# Mutating an antibody Fv against a Streptomyces ArsR family regulator

The target is an ArsR family transcriptional regulator from an unclassified Streptomyces: MALLIGTGRARIMRALEMPKTTTAVAQSLGLAKSTVSQHLVVLTSAGIVWRQRLGGRVFYQLDHSGFALLEQLGD

Starting Fv, with heavy (HC) and light (LC) chains each numbered sequentially: VH: EVQLQQSGPELVKPGASVKVSCKASGYTSDTDFVYWVKQSHGKSLEWIGYIVPLVSGGSYNQKFKGKATLTVDKSSSTAFMHLNSLTSEDSAVYYCARDVQSDDYVDEYWGQGTSVTVSS VL: DIVLTQSPASLAVSLGQRATISCKASQSLELVGGSALNWYQQKPGQPPKLLIYAGSTLASAIPARFSGSGSGTDFTLNIHPVQEEDAATYYCQQDYKRPVTFGGGTKLEIK

The predicted pose of the binder on its target:
Amino acid sequence: MALLIGTGRARIMRALEMPKTTTAVAQSLGLAKSTVSQHLVVLTSAGIVWRQRLGGRVFYQLDHSGFALLEQLGD
Amino acid sequence: EVQLQQSGPELVKPGASVKVSCKASGYTSDTDFVYWVKQSHGKSLEWIGYIVPLVSGGSYNQKFKGKATLTVDKSSSTAFMHLNSLTSEDSAVYYCARDVQSDDYVDEYWGQGTSVTVSS
Amino acid sequence: DIVLTQSPASLAVSLGQRATISCKASQSLELVGGSALNWYQQKPGQPPKLLIYAGSTLASAIPARFSGSGSGTDFTLNIHPVQEEDAATYYCQQDYKRPVTFGGGTKLEIK
Repeated sequence: MALLIGTGRARIMRALEMPKTTTAVAQSLGLAKSTVSQHLVVLTSAGIVWRQRLGGRVFYQLDHSGFALLEQLGD
Repeated sequence: EVQLQQSGPELVKPGASVKVSCKASGYTSDTDFVYWVKQSHGKSLEWIGYIVPLVSGGSYNQKFKGKATLTVDKSSSTAFMHLNSLTSEDSAVYYCARDVQSDDYVDEYWGQGTSVTVSS
Repeated sequence: DIVLTQSPASLAVSLGQRATISCKASQSLELVGGSALNWYQQKPGQPPKLLIYAGSTLASAIPARFSGSGSGTDFTLNIHPVQEEDAATYYCQQDYKRPVTFGGGTKLEIK
């Protein structure tokens, strides 16, 4: 399971245990915003991350399946 | 400025299939979300699902699984919705909508709608 | 699915007066940073147009005479003063969880 997601996406999933914007995730992990954006799109399309418009901005957070997967990965 | 142009009206017989197109012009990204919405005459709106060009994949409302198939052609900036096994209940106006995101902000654009009429 | 119940189904309001539209959700729509409840305007023959997102935030280029309020399960769209171009159908919409759902709509007519 972890091998299919990749290390970068696993780090992003851990950052999203609380809702965050793309910018906040990028700052939290020291990653480029464009890299984070692409990972967030993949995770959202897979149903692992929930995307919503709040306060004029877009926020991301783990969906139920995302929490379950993160539990299996450990760390 | 982004504009979405949908294909023209469809008049079809029960049991047929239809493919509705939604072509984007202006600045767009493969990370944009493209949504599809159904509106039966005089009724509310129903989300069908979305597709994202980057992964050529997305998510469906369970009600429309098996009925609708969403695809995208990135080279032409065109999203497609295929409806199969049409019945009179599929008669509706179908909209595409696109979320164009820049950093943490998003602008929402809508196509003009495509009327699908399934006549007995 | 989350059910959104709008009331009234239709209303007629005099030019310059206040129109008030209610949306009640079958469960709370509250998230960190706001309510997952949006308002759309739709005129005949046109696609929906986003007015309000996150419960109360005006979308780009939307006049201040539109306002959204409420939280939890109870939300309100207000239009004051009502103008002739406001004749339309108004929908609430939740994006709290999948599937995304809409209210049944409220038709506003100008007397």

Every structure and binding outcome here is a prediction, and none comes from a measurement.

## Around target R51, W50 and Q52

The first mutant is HC Q101E. This CDR-H3 glutamine hydrogen bonds to target R51 and Y60 and rests against target V58. Predicted binding is essentially unchanged, so the starting design remains the parent sequence. Glutamate keeps those partners, now with a salt bridge to target R51, and adds a hydrogen bond to target T22. The cost of burying a charge may cancel the gain.

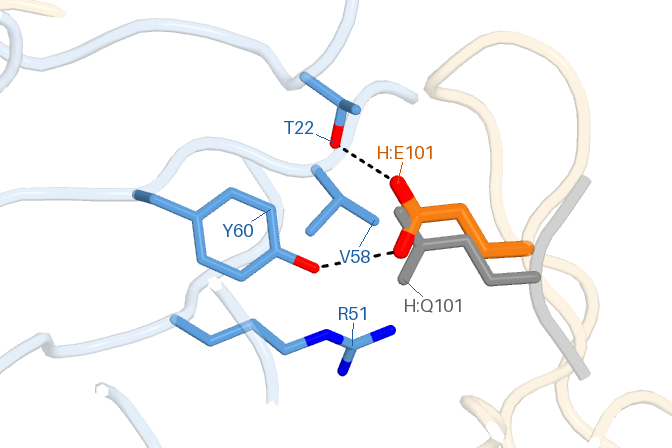
HC Q101E with target T22, R51, V58 and Y60, showing the old side chain in gray, the new one in orange and the target residues in blue. In every panel, a dashed line is a polar contact in that particular model; only those that persist from model to model count as bonds in the text.

Next, HC T31D is paired with LC R98H. The threonine lies against target V41, and the arginine against target W50. This mutant comes out far behind in the prediction and is dropped. It has no reliable placement on the target, so there are no new contacts to examine, and the two effects cannot be separated.

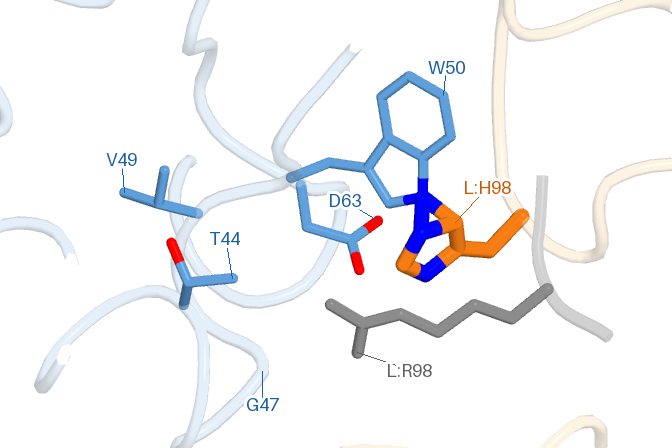
LC R98H with target T44, G47, V49, W50 and D63.

LC L31F replaces a CDR-L1 leucine that contacts target Q52 and L54. The mutant is predicted to bind more tightly and becomes the parent sequence. Phenylalanine keeps both contacts and also reaches target P19 and Q61, so the broad ring probably covers this surface more fully than leucine can.

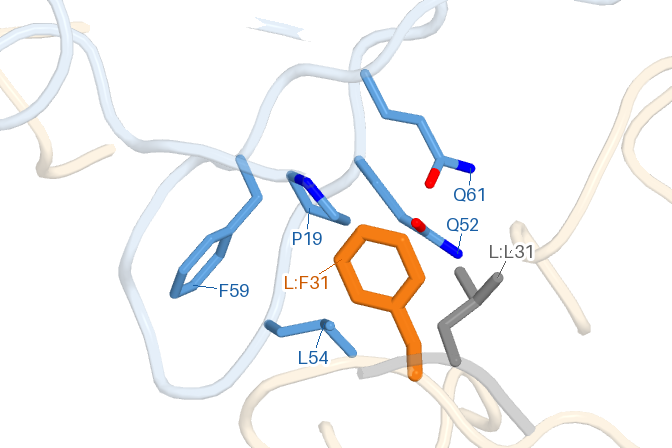
LC L31F with target P19, Q52, L54, F59 and Q61.

## The heavy chain loops and the edge of CDR-L3

HC F33L makes the opposite exchange in CDR-H1, where the ring sits against target T44 and R51. The result is expected to be a much weaker binder, and phenylalanine stays. Leucine still meets target R51 but loses T44, and new contacts from HC Y50 to target T44 and from LC R98 to target G47 do not compensate. The ring likely spans the gap between helix and strand while offering the arginine a flat face.

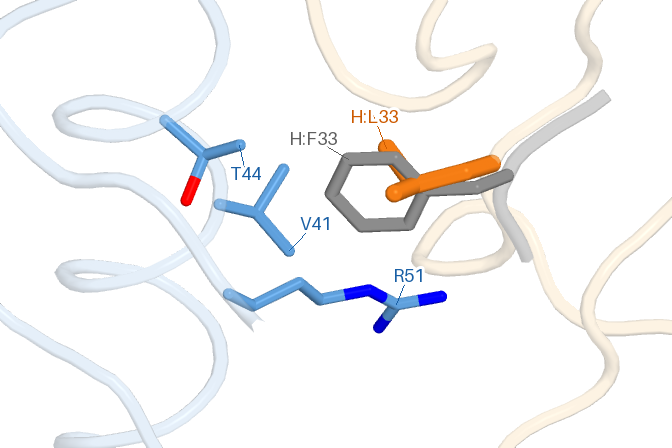
HC F33L with target V41, T44 and R51.

In CDR-H3, HC D104T changes an aspartate that sits against target T21 and hydrogen bonds to the backbone of target T22 and T23 and to the T23 side chain. Its own backbone pairs with target V58. The mutation is expected to hurt badly and is discarded. No dependable bound arrangement emerges. A carboxylate suits the exposed backbone NH groups at the start of a helix, and neutral, branched threonine is probably a poor substitute.

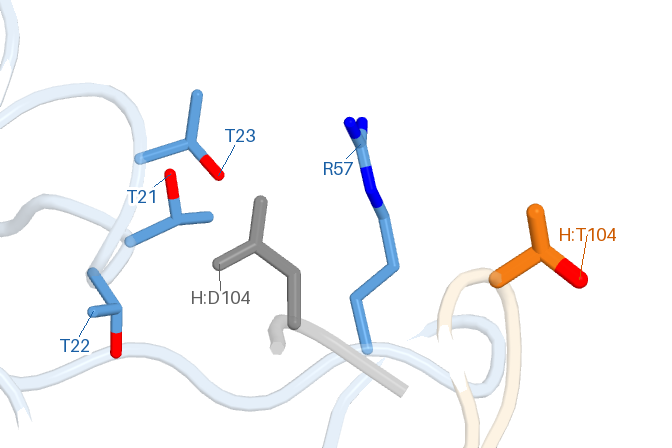
HC D104T laid onto the earlier design's pose, with target T21, T22, T23 and R57.

HC G57Q and LC K97R come together. The glycine only grazes target S45, and the lysine makes similarly faint contact with target W50. The pair comes out ahead in the prediction, and both mutations join the parent sequence. The glutamine has no lasting contact, and the arginine still just brushes target W50. Nearby, HC V55 gains target V41 and S45, while HC F33 picks up target V41 and HC L54 loses it. A better fit along the helix is plausible, but neither mutation can be credited alone.

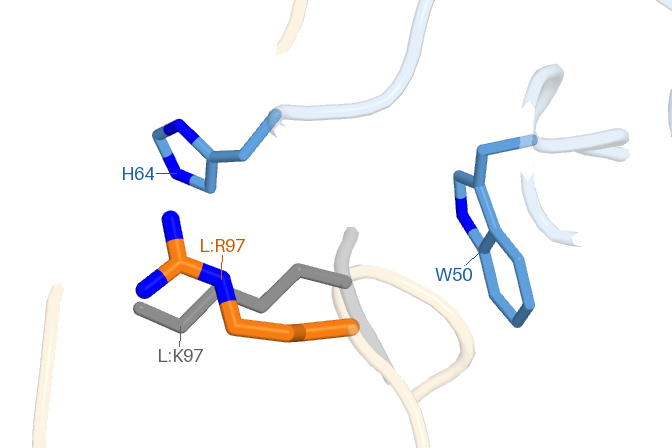
LC K97R with target W50 and H64.

## CDR-H2 and the target helix

HC L54D puts a charge in place of a leucine that leans on target Q38. This mutant is predicted to bind more weakly, so leucine is retained. Aspartate finds no stable partner, and the hydrogen bond from HC Y105 to target R57 also disappears. The short, charged side chain presumably prefers water to the helix surface.

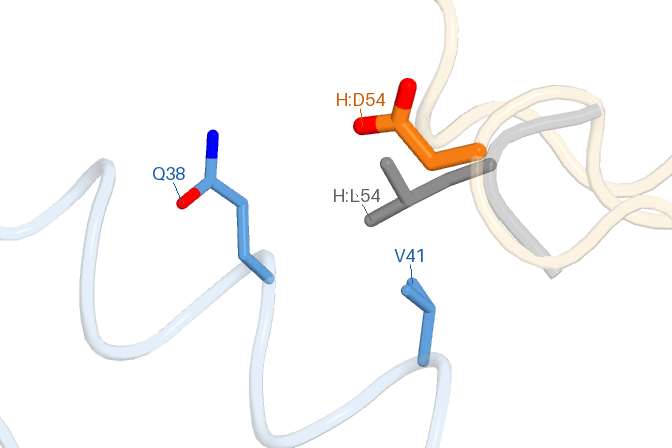
HC L54D with target Q38 and V41.

HC L54A changes the same leucine beside target Q38, this time with LC R98N. In the parent sequence, that arginine hydrogen bonds to the backbone of target T44 and V49, lies against target W50 and forms a salt bridge with target D63. The prediction puts the mutant far behind, and neither mutation is kept. Alanine and asparagine manage only glancing contact with target Q38 and W50 respectively, and HC F33 and V55 lose part of their hold on the helix. Both new side chains are probably too short, though their shares of the loss are unknown.

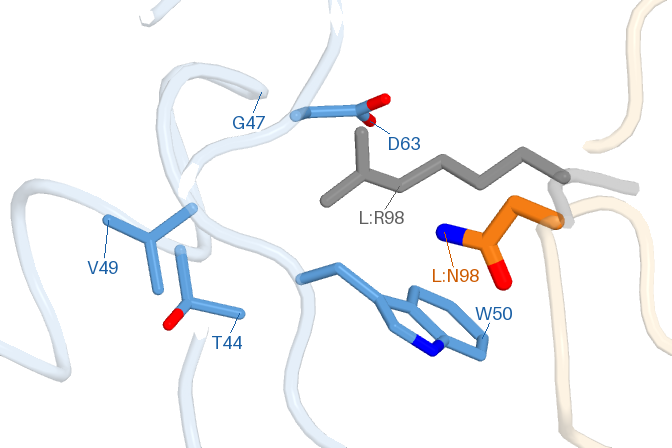
LC R98N with target T44, G47, V49, W50 and D63.

One position along, HC V55P replaces a valine nestled against target V41, V42 and S45. Much weaker binding is predicted, and the parent sequence stands. Proline keeps only target V42, while HC L54 loses target Q38 and HC S59 loses its hydrogen bond to the target S45 backbone. The spread to neighbors suggests that proline's restricted backbone reshapes the loop.

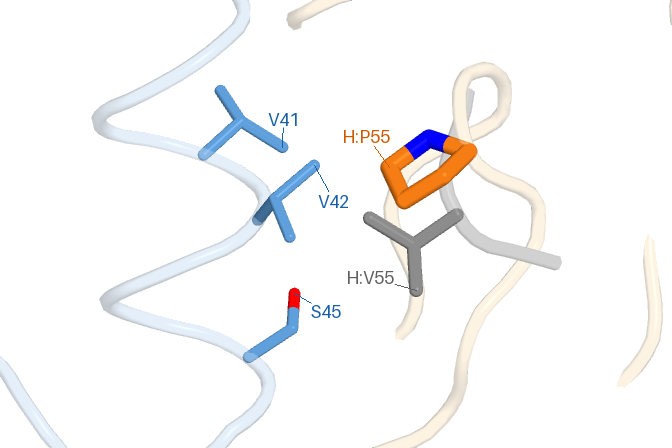
HC V55P with target V41, V42 and S45.

## Along target Q52 and R53

HC E108D shortens one acidic side chain while LC D95E lengthens another. The HC glutamate forms a salt bridge with target R53, and the LC aspartate makes backbone hydrogen bonds with target W50 and Q52. Together the mutations are expected to hurt, and both are left out. LC E95 keeps its bonds and adds contact with target Q52, but HC D108 hardly reaches target R53, and LC Y96 loses its bond to target W50. The missing salt bridge is a likely cause, although this mutant does not isolate it.

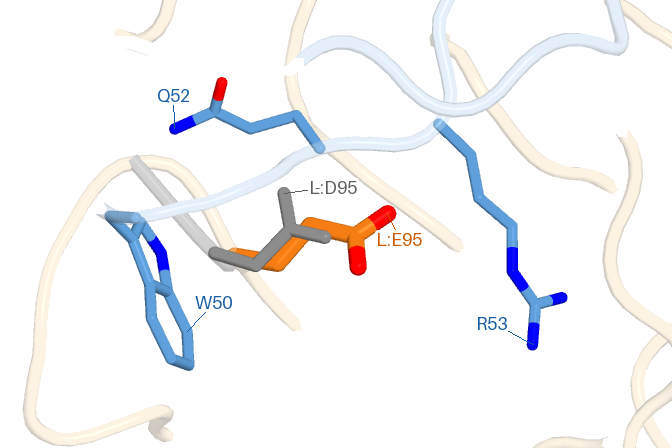
LC D95E with target W50, Q52 and R53.

LC A36V enlarges a CDR-L1 alanine that just skims target Q52. The mutant is expected to be a stronger binder and takes over as the parent sequence. Valine itself only brushes target R53. Elsewhere, HC V106 gains a backbone hydrogen bond with target G56, while HC D104 and Y105 lose interactions with target R57 and LC F31 loses target L54. The extra bulk may reposition CDR-H3, but the contacts give no clear explanation.

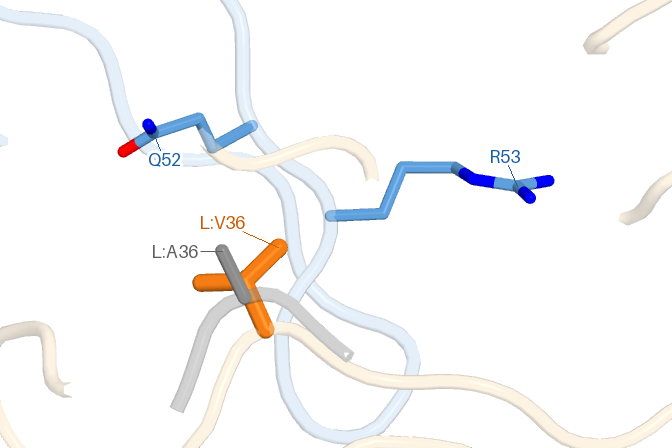
LC A36V with target Q52 and R53.

## CDR-H3 and CDR-H2

HC S102D changes a serine with no consistent target contact. It comes out behind in the prediction and is set aside. Aspartate finds no partner either, while HC Y105 gains target G56 and HC D99 fits less closely against target R51. The cause is unclear, though another negative charge could disturb an already acidic loop.

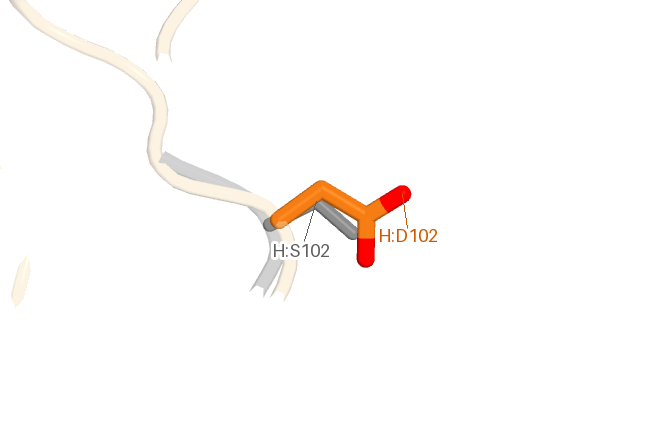
HC S102D, with no target residue near enough to be drawn.

HC V55P is now tried in the parent sequence carrying LC A36V, where the HC valine still contacts target V41, V42 and S45. The mutant is predicted to bind more weakly, and valine stays. This time proline holds only target S45, HC T31 loses target Q38, and HC S59 again loses its hydrogen bond. In both backgrounds, proline seems unable to cover the helix as valine does.

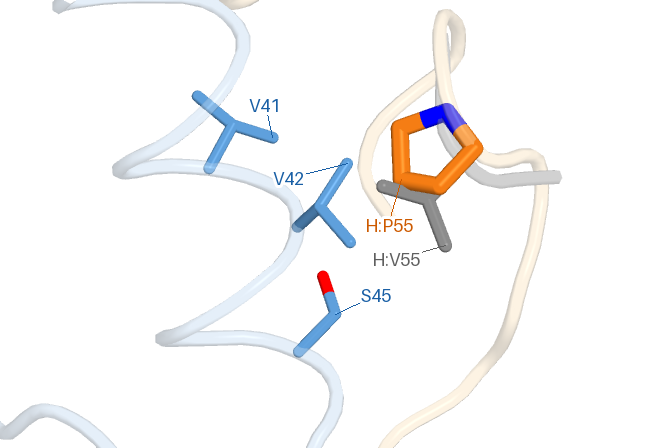
HC V55P beside target V41, V42 and S45.

## CDR-L1, CDR-L2 and CDR-H1

LC G33Y adds a large ring at a glycine that makes marginal contact with target L54. The prediction is about level, so the mutation is not adopted. Tyrosine reaches target F59, but LC F31 loses target Q61 amid other small shifts. The gains and losses appear to offset each other.

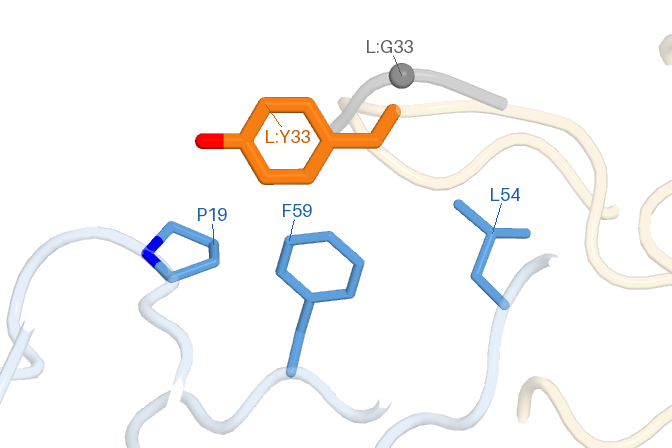
LC G33Y with target P19, L54 and F59.

LC F31W enlarges the ring that now lies against target P19, Q52, F59 and Q61. It is expected neither to help nor to hurt, and phenylalanine remains. Tryptophan trades target Q61 for L54 and keeps the rest, which suggests that either aromatic covers the patch adequately.

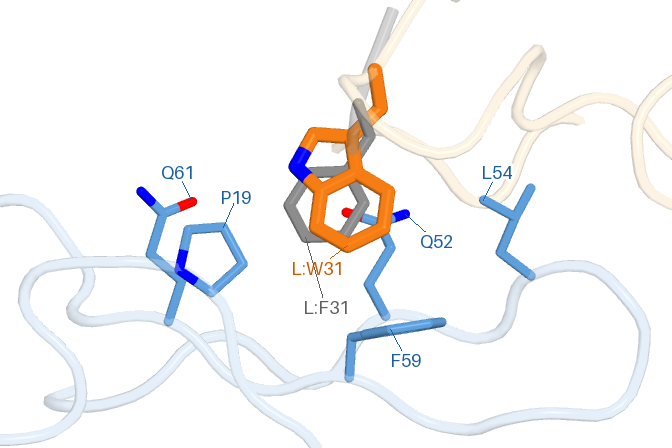
LC F31W with target P19, Q52, L54, F59 and Q61.

In CDR-L2, LC G55A adds a methyl group at a position with no persistent target contact. Predicted binding stays much the same, and the parent sequence is unchanged. Alanine does not engage the target either, although HC D99 sits more closely against target R53. The position probably has room for a small side chain without benefiting from one.

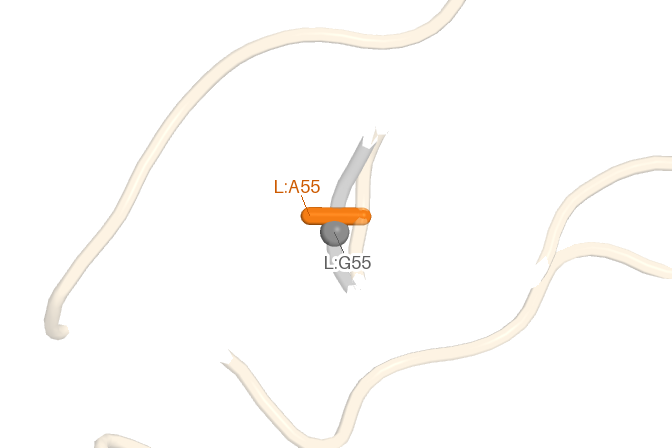
LC G55A, with no target residue close enough to show.

HC T31K replaces a threonine touching target Q38 and V41. The mutant comes out roughly even in the prediction and is not carried forward. Lysine keeps both contacts and hydrogen bonds to target S37, but HC F33 loses target V41 and HC Y50 loses target S45. Those losses, or the cost of ordering a flexible side chain, may absorb the gain.

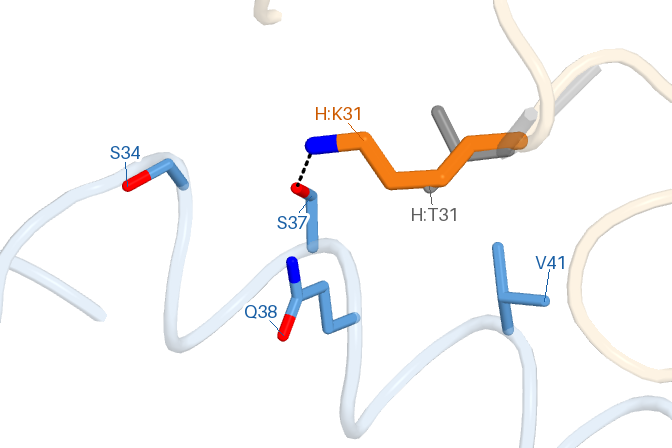
HC T31K with target S34, S37, Q38 and V41.

## The whole interface

The best design carries HC G57Q with LC L31F, A36V and K97R, and it is predicted to bind much more tightly than the starting Fv.

Its sequence: VH: EVQLQQSGPELVKPGASVKVSCKASGYTSDTDFVYWVKQSHGKSLEWIGYIVPLVSQGSYNQKFKGKATLTVDKSSSTAFMHLNSLTSEDSAVYYCARDVQSDDYVDEYWGQGTSVTVSS VL: DIVLTQSPASLAVSLGQRATISCKASQSLEFVGGSVLNWYQQKPGQPPKLLIYAGSTLASAIPARFSGSGSGTDFTLNIHPVQEEDAATYYCQQDYRRPVTFGGGTKLEIK

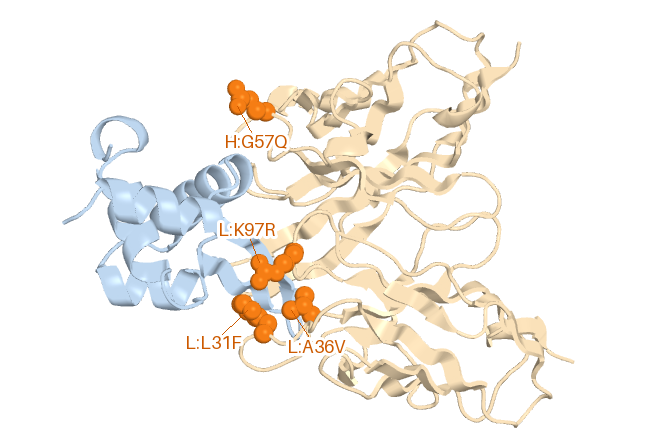
The final complex, with the target in pale blue, the binder in pale orange and the side chains that differ from the start as orange spheres.

Along the target helix from Q38 to S45, the predictions favor nonpolar side chains: an aromatic ring at HC 33, leucine at HC 54 and valine at HC 55. In CDR-H3 they favor precisely placed acids, with HC D104 at target T21 to T23, HC D99 at target R51 and R53, and probably the full reach of HC E108 toward target R53.

On the light chain, they favor an aromatic at LC 31 over target P19 and Q52, and valine over alanine at LC 36. Arginine at LC 98 beside target W50 looks worth keeping, and HC Q57 with LC R97 is expected to help, though the evidence for these comes from double mutants.

The predictions argue against proline at HC 55, aspartate at HC 54 or 102, losing the ring at HC 33 or the carboxylate at HC 104, and shortening side chains that reach a charged partner. An added contact is not enough by itself, as the new interactions at HC 31, HC 101 and LC 33 all leave predicted binding about where it was.